The target was a bacterial protein containing a DUF5659 domain. Its binding site ran across several strands, with their neighbouring loops and helices, and mixed exposed hydrophobic side chains with charged ones.

Target sequence: MTDKEKFFGGDPSNFKFMTYDLGLASALVTLGYALWNLDKANIQKAQFLFIRDEHIDKMVNEYWDDKLMLPARSLIENQKMLKNRIYSSIE

The binder was an antibody Fv, which began as: VH: EVKLVESGGGLGQPGGSLRLSCATSGFTIRFDFMNWARQPPGKALEWLGFIVLNRGELTTEYSASVKGRFTISRDNSQGILYLQMNTLRAEDSATYYCARRYDESNPYWGQGTSVTVSS VL: DVLMTQTPLSLPVSLGDQASISCRFSQSLEDDYDYLFLEWYLQKSGQSPKLLIYKTSNLASGVPDRFSGSGSGTDFTLKISRVEAEDLGVYYCFQSGGLVWTFGGGTKLEIK

Co-folded model of the target and the binder:
């Protein structure tokens, strides 16, 4: 791993994965991906940023293909958690 | 609200050990990257390392200045972040901060805890 | 290595002067998502660093509009249009765009 890859936690050009989709973000959290950042400058279009690993593109494809199998209760609770984060800074 | 409170600072001896704590509240530490940094008196801030749990794997990374001597750990159930400082040196004298990247607006920093290593 | 050079190290001013502080990186920090993580902090004696500017040019809450940030790629600037006594202290540029955080060496803004 180069020094630049250590600095960014991976290939700098592929360091991050971004989505606006709360459903996909909830699925990634349920799979155990840590949320690197939540950009909520536009609360109607919050950006969820995760750190890429070698598996994330496969998981994302399975999500959109409706083939991703997840613990149902965890998915619901994680979506609730993410919604709460989007709106918490209003106070 | 997000809150970070460092504690455990004080006087250390060269070659000795100290453990710092960072009590967290207002967020779930399990999902977040947590960091330690320090500032020696009269000098610039210095990043020390991070800890994160990602895909079931606990990952830490350290600056070269402390790698092999310092260890970051956490207790997710209590929301506490730790910095174990071993093999202390005089140059480890600094104010130590824990920090979290909360969202795009800013990292949140605590007030810091002071460590003095007598020569 | 991503190297960060902050200049000047010391900036003596009179109250009411303009001030300009530069932060330069050896490599660009921008990515495909145009997500810039360059921040500016002010640290007064005996205090924790306080955020002034995030994402290059956005003022943090409560920061007066005499502060402004600009830049792209490798070159970033903090400007103070009219220095006041409360602005004195040490300024740091800071990047948190990677897993490893990088601080500039600091610029001491002080009275001539």

All structures and binding outcomes here were computed, not measured. Binder residues are marked HC (heavy chain) or LC (light chain), unmarked residues belong to the target, and numbering is sequential along each chain. Each variant was compared with the parent, the best design up to that point.

The first variant was LC G98->T/L99->F, in CDR-L3. LC G98 only grazed the target, while LC L99 made a backbone hydrogen bond with F7 and touched F8, F15 and I51. The predicted outcome was essentially no change in binding. The phenylalanine lay against F15 and W36 without the backbone bond, apparently trading one set of contacts for another. The parent was kept.

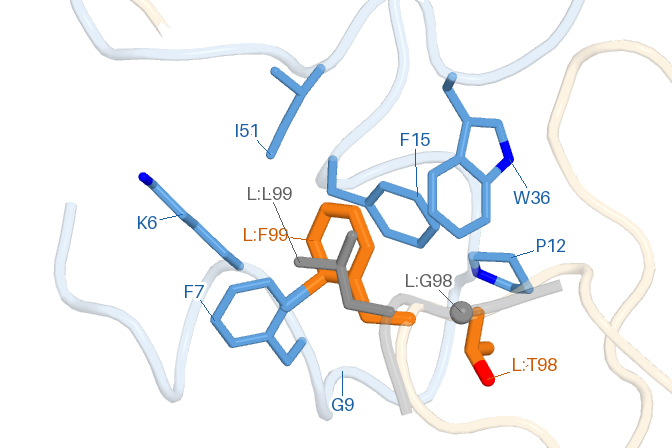
LC G98->T/L99->F near target F7, F15, W36 and I51, with old side chains gray, new ones orange and target residues blue. These views use one predicted model apiece and draw its polar contacts as dashes; the text goes by what most predictions agree on, which may be fewer bonds.

HC F31->Y/LC Y33->H altered the first CDR of each chain. HC F31 rested on V29 and M81, and LC Y33 on K16 and M18. In the model, the pair seemed not to matter for binding. The new tyrosine added a hydrogen bond to N78, but the histidine made no lasting contact, so gains and losses may have cancelled.

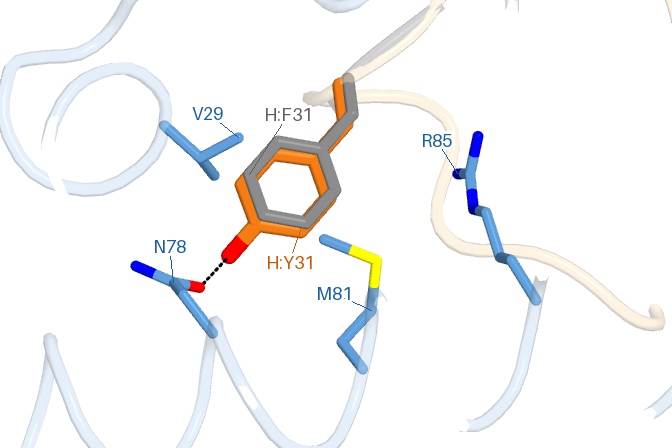
HC F31->Y beside target V29, N78, M81 and R85.

In HC R30->I/LC L99->E, the arginine had only brushed N78, whereas the leucine sat among F8, F15 and I51. This variant's predicted grip was looser than the parent's. The pose shifted, the glutamate retained only F15, and the salt bridge from LC D31 to K16 disappeared. A charge probably suited this hydrophobic patch poorly, although the two edits were not separated.

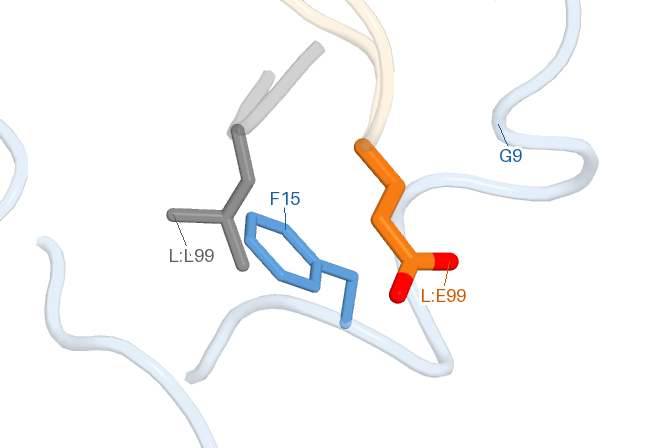
LC L99->E near target G9 and F15, with the parent laid onto the new pose.

LC L29->I/Q95->F changed a leucine with no stable target contact and a glutamine that skimmed F7. Computed binding was on par with that of the parent. Neither new side chain engaged the target steadily, which may explain the indifference.

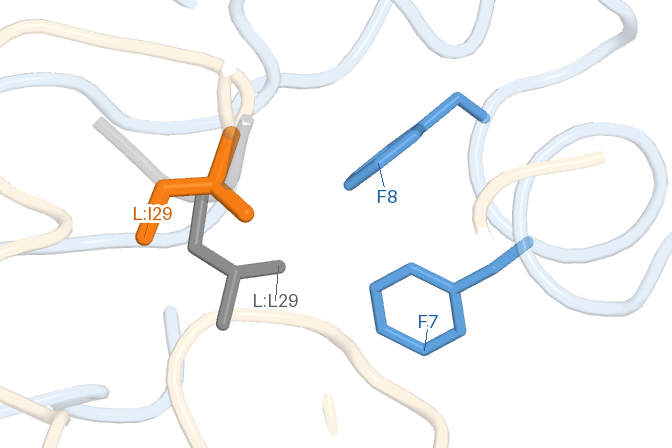
LC L29->I near target F7 and F8.

Next came HC F33->W/R55->F. HC F33 covered A34, W36 and I51. HC R55, in CDR-H2, touched Y33, formed a salt bridge with D53 and hydrogen-bonded through its backbone to G32. The predicted outcome was an improvement, and this variant became the parent. The tryptophan covered the same residues with a larger ring. The phenylalanine gave up the salt bridge but kept the backbone bond and nestled among L31, Y33, H55 and M59. Either edit could have helped by burying more nonpolar surface.

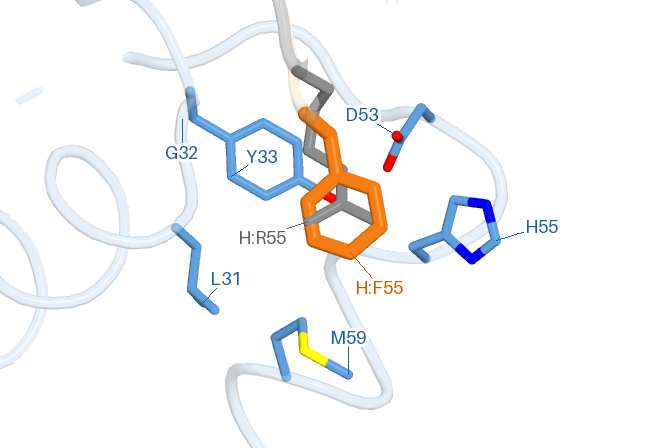
HC R55->F among target L31, G32, Y33, D53, H55 and M59.

HC W33->S/F55->L replaced both of those rings, one lying over A34, W36 and I51 and the other beside L31 and M59. The edits seemed to hurt modelled binding. The pose moved, the serine held no contact, and the leucine lay against G32, Y33 and D53. Both smaller side chains had left hydrophobic surface uncovered, a plausible cost.

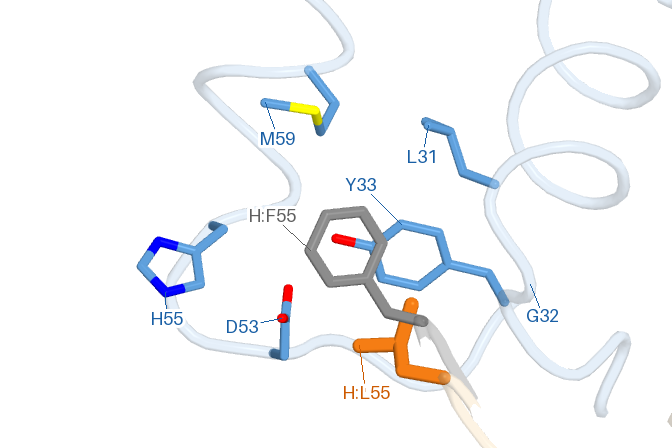
HC F55->L near target L31, G32, Y33, D53 and M59.

LC S28->A changed a CDR-L1 serine that scarcely reached K4. The expected grip was no tighter or looser than before. Alanine was equally peripheral, suggesting that the hydroxyl had contributed little.

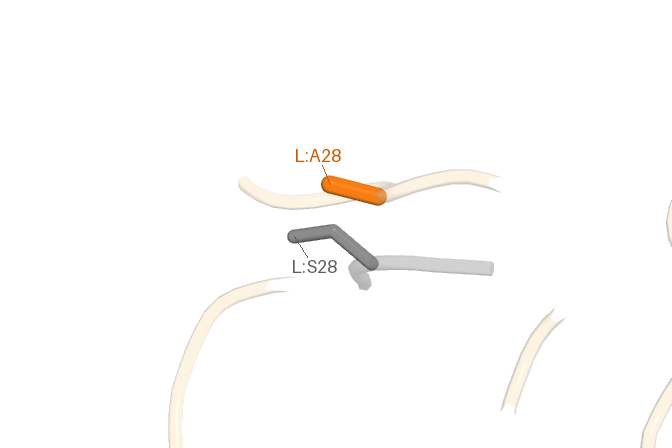
LC S28->A, with no target residue close enough to be drawn.

HC L53->F/LC L99->M replaced two leucines. The first grazed G32 and A34, and the second, in this parent, contacted G9, W36 and I51. Predicted binding was worse than that of the parent. The phenylalanine gained nothing, while the methionine lost W36 but made a backbone hydrogen bond with F8. These small differences did not clearly explain the decline.

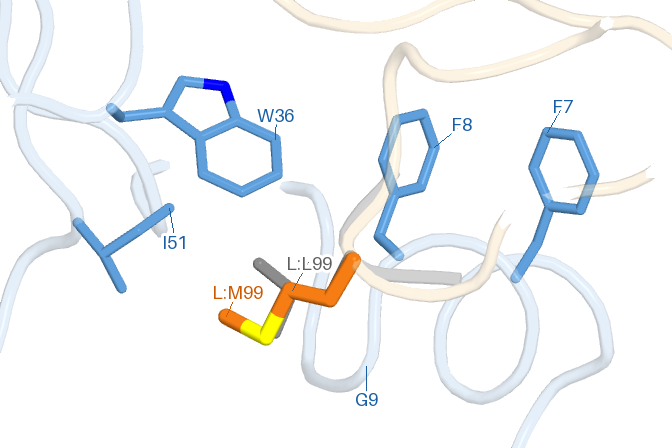
LC L99->M near target F7, F8, G9, W36 and I51.

HC F55->D/E104->P altered the ring beside L31 and M59, together with a CDR-H3 glutamate that lay near D39 and bonded through its backbone to N37. The computed outcome was a steep decline, and the variant could not be placed reliably on the target. Aspartate may have been repelled by D53, and proline, which restricts the backbone and lacks an amide hydrogen, may have disturbed the loop.

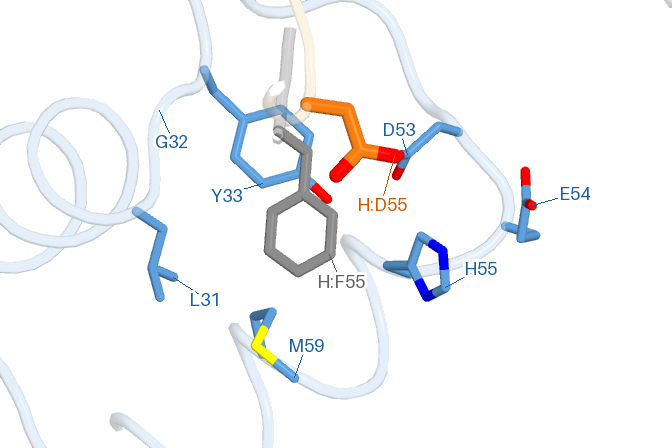
HC F55->D near target L31, Y33, D53, E54 and M59, with the variant laid onto the parent's pose.

HC F55->L was then made alone, removing the ring from L31, Y33, H55 and M59. It seemed not to matter for predicted binding, and the parent stayed. Leucine kept the backbone bond to G32 and rested against Y33 and D53. An aromatic ring thus appeared dispensable here, which pointed to HC W33->S as the likelier cause of the decline when the two were combined.

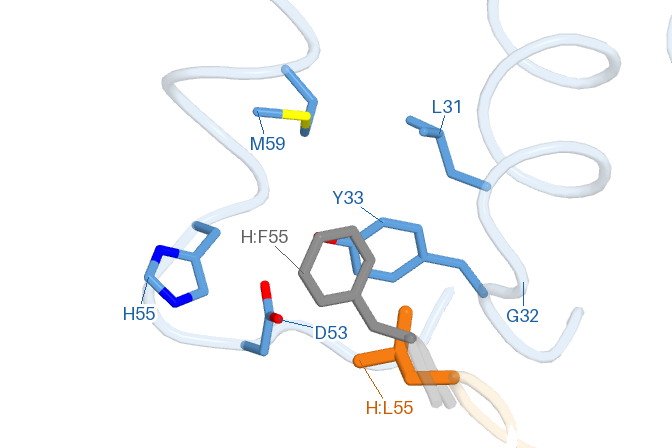
HC F55->L beside target G32, Y33, D53 and H55.

In HC N54->G/R100->E, the asparagine had touched Y33 and hydrogen-bonded to the backbone of A34, and the arginine had stood near the like charge of R85. The modelled grip was far looser, with no trustworthy binding pose. Glutamate might have been expected to complement R85, but any such benefit was outweighed. Glycine may have removed an anchor and loosened CDR-H2, or the glutamate may itself have fitted badly.

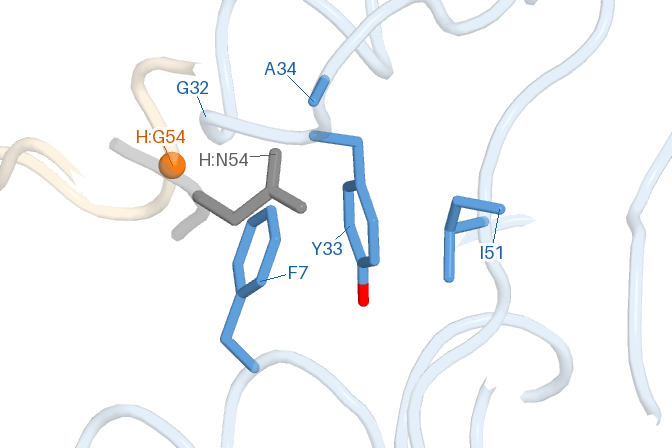
HC N54->G near target G32, Y33 and A34.

HC R100->V/Y102->R changed two CDR-H3 residues facing R85, the arginine merely close to it and the tyrosine resting on it. Predicted binding was better than that of the parent, and both edits were carried forward. The valine made no steady contact, while the new arginine lay along R85 and hydrogen-bonded to it through the backbone. That bond or the removal of charge at HC 100 may have helped, though a positive charge still stood beside R85.

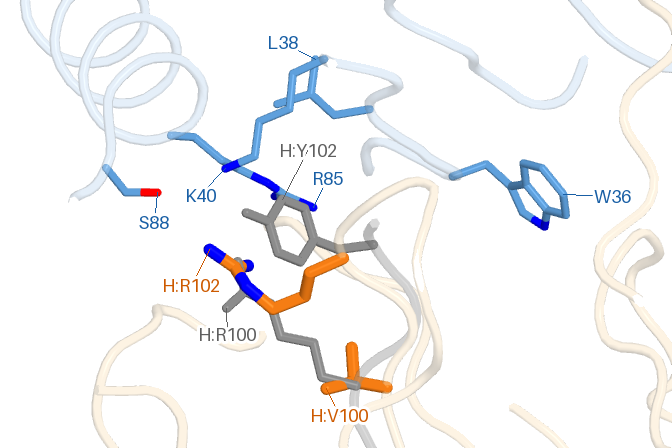
HC R100->V/Y102->R near target W36, L38, K40 and R85.

HC F55->R/E104->P followed. The phenylalanine still reached L31 and M59, and the glutamate now touched D39 and hydrogen-bonded to the backbone of K40. The predicted outcome was a decline. Arginine kept G32, Y33 and H55 but did not recover its original salt bridge, and proline touched only N37. Both variants containing this proline had fared poorly, but each also changed HC 55, so the blame remained shared.

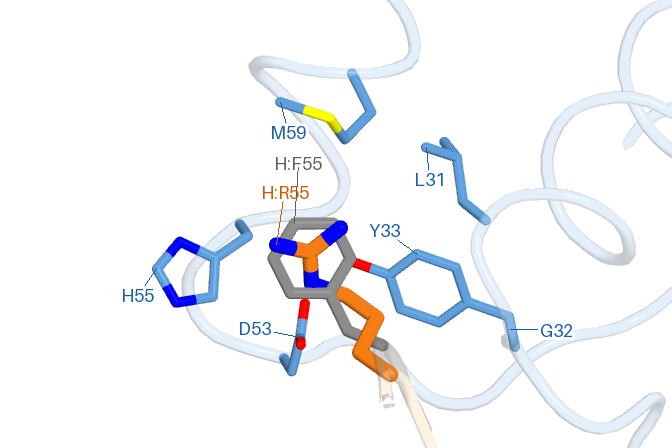
HC F55->R near target L31, Y33, D53, H55 and M59.

HC R102->L/LC S96->N replaced the arginine lying along R85 and a serine at the fringe of W36. The pair seemed to hurt computed binding. The asparagine remained marginal, and the leucine hardly reached L38 or R85. Losing the close fit and hydrogen bond to R85 was the more visible explanation, although neither edit was tested alone.

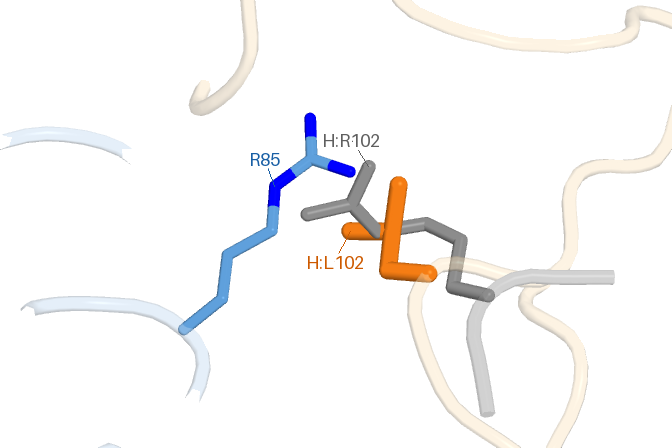
HC R102->L beside target R85.

LC F37->Y added a hydroxyl to a CDR-L1 ring that rested on W36. The predicted grip was tighter than before, and this variant became the parent. Tyrosine preserved the W36 contact and added hydrogen bonds to N37 and D39. The gain, attributable here to one edit, probably came from reaching polar partners without sacrificing the ring's packing.

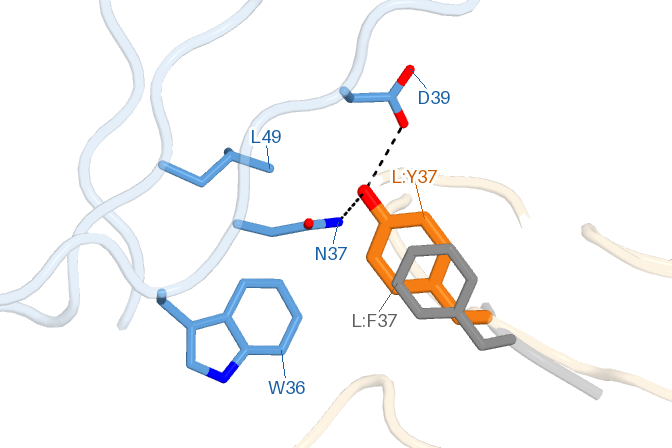
LC F37->Y beside target W36, N37, D39 and L49.

In HC L53->V/E104->V, the leucine had only skirted G32 and A34. The glutamate had touched D39, K40 and A41 and bonded to the K40 backbone, despite sharing the charge of D39. Modelled binding was on par with that of the parent. HC V53 stayed peripheral, while HC V104 touched D39 and made backbone hydrogen bonds with N37 and L38. These bonds and relief from repulsion may have offset the lost contacts.

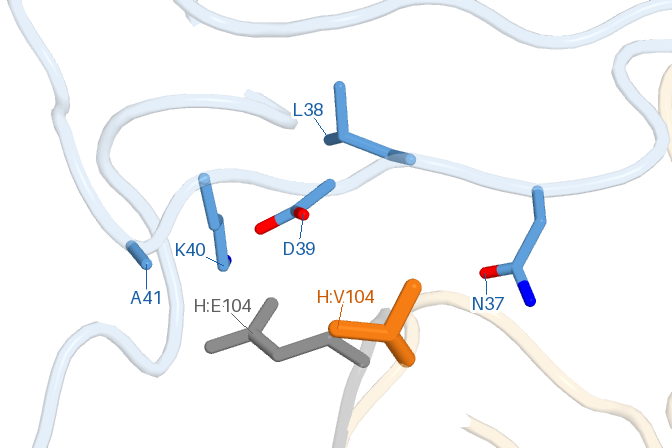
HC E104->V near target N37, L38, D39, K40 and A41.

LC D34->L changed a CDR-L1 aspartate that had no persistent contact with the target. The expected outcome for binding was a decline. Leucine made no contact either, yet in the other chain HC N54 lost its bond to A34 and HC F55 left L31, while new backbone bonds formed nearby. Local contacts offered no explanation, though the aspartate may have supported the loop's shape.

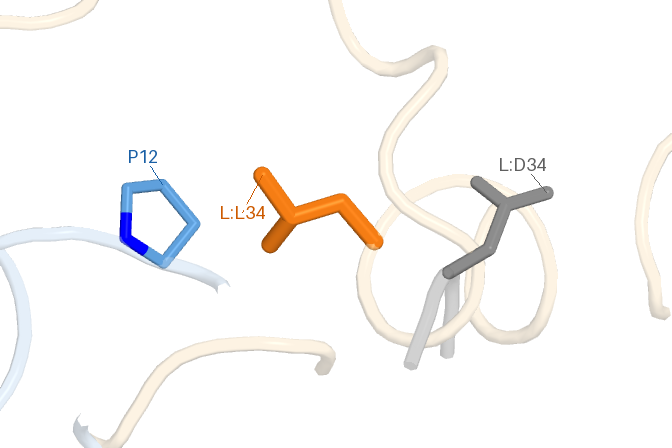
LC D34->L near target P12, with the parent laid onto the new pose.

LC Y37->D replaced the tyrosine that rested on W36 and hydrogen-bonded to N37 and D39. The edit seemed to hurt predicted binding. Aspartate only brushed K16 and N37. It was probably too short to stand in for the ring, and its charge was a poor match for D39.

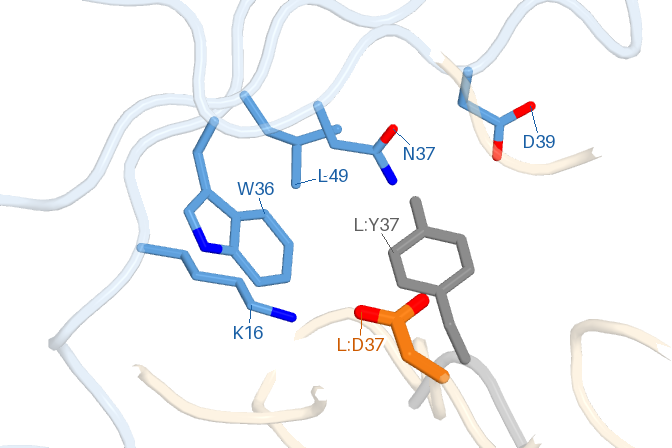
LC Y37->D near target K16, W36, N37 and D39.

The best design overall carried HC F33->W/R55->F/R100->V/Y102->R and LC F37->Y. It was predicted to bind far better than the starting antibody, with a confidently modelled interface.

Final sequence: VH: EVKLVESGGGLGQPGGSLRLSCATSGFTIRFDWMNWARQPPGKALEWLGFIVLNFGELTTEYSASVKGRFTISRDNSQGILYLQMNTLRAEDSATYYCAVRRDESNPYWGQGTSVTVSS VL: DVLMTQTPLSLPVSLGDQASISCRFSQSLEDDYDYLYLEWYLQKSGQSPKLLIYKTSNLASGVPDRFSGSGSGTDFTLKISRVEAEDLGVYYCFQSGGLVWTFGGGTKLEIK

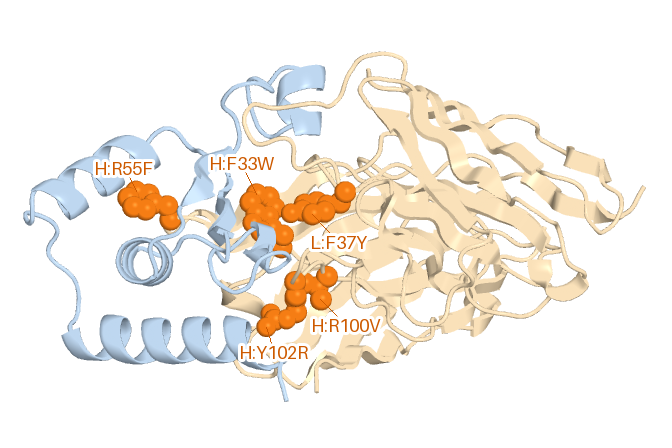
The final complex, with the target pale blue, the binder pale orange and side chains that differ from the start shown as orange spheres.

For this target, the predictions favored hydrophobic cover around W36, edged with hydrogen bonds. The clearest preference was for tyrosine at LC 37, with its ring on W36 and its hydroxyl within reach of N37 and D39. They also favored a large aromatic at HC 33 over A34, W36 and I51, and a nonpolar residue at HC 55, where phenylalanine and leucine served about equally. Leucine at LC 99 held the patch around F7 and I51, and phenylalanine appeared tolerable there. On evidence from paired edits, asparagine was worth keeping at HC 54, as was valine at HC 100 combined with arginine at HC 102, beside R85. Salt bridges from HC D32 to R85, LC D31 to K16 and LC K55 to D39 completed the modelled interface.

The predictions disfavored aspartate at LC 37 and leucine in place of LC D34, even though that residue made no steady contact. Less certainly, because they came in pairs, they disfavored acidic side chains at HC 55, HC 100 and LC 99, serine at HC 33, glycine at HC 54, leucine at HC 102 and proline at HC 104.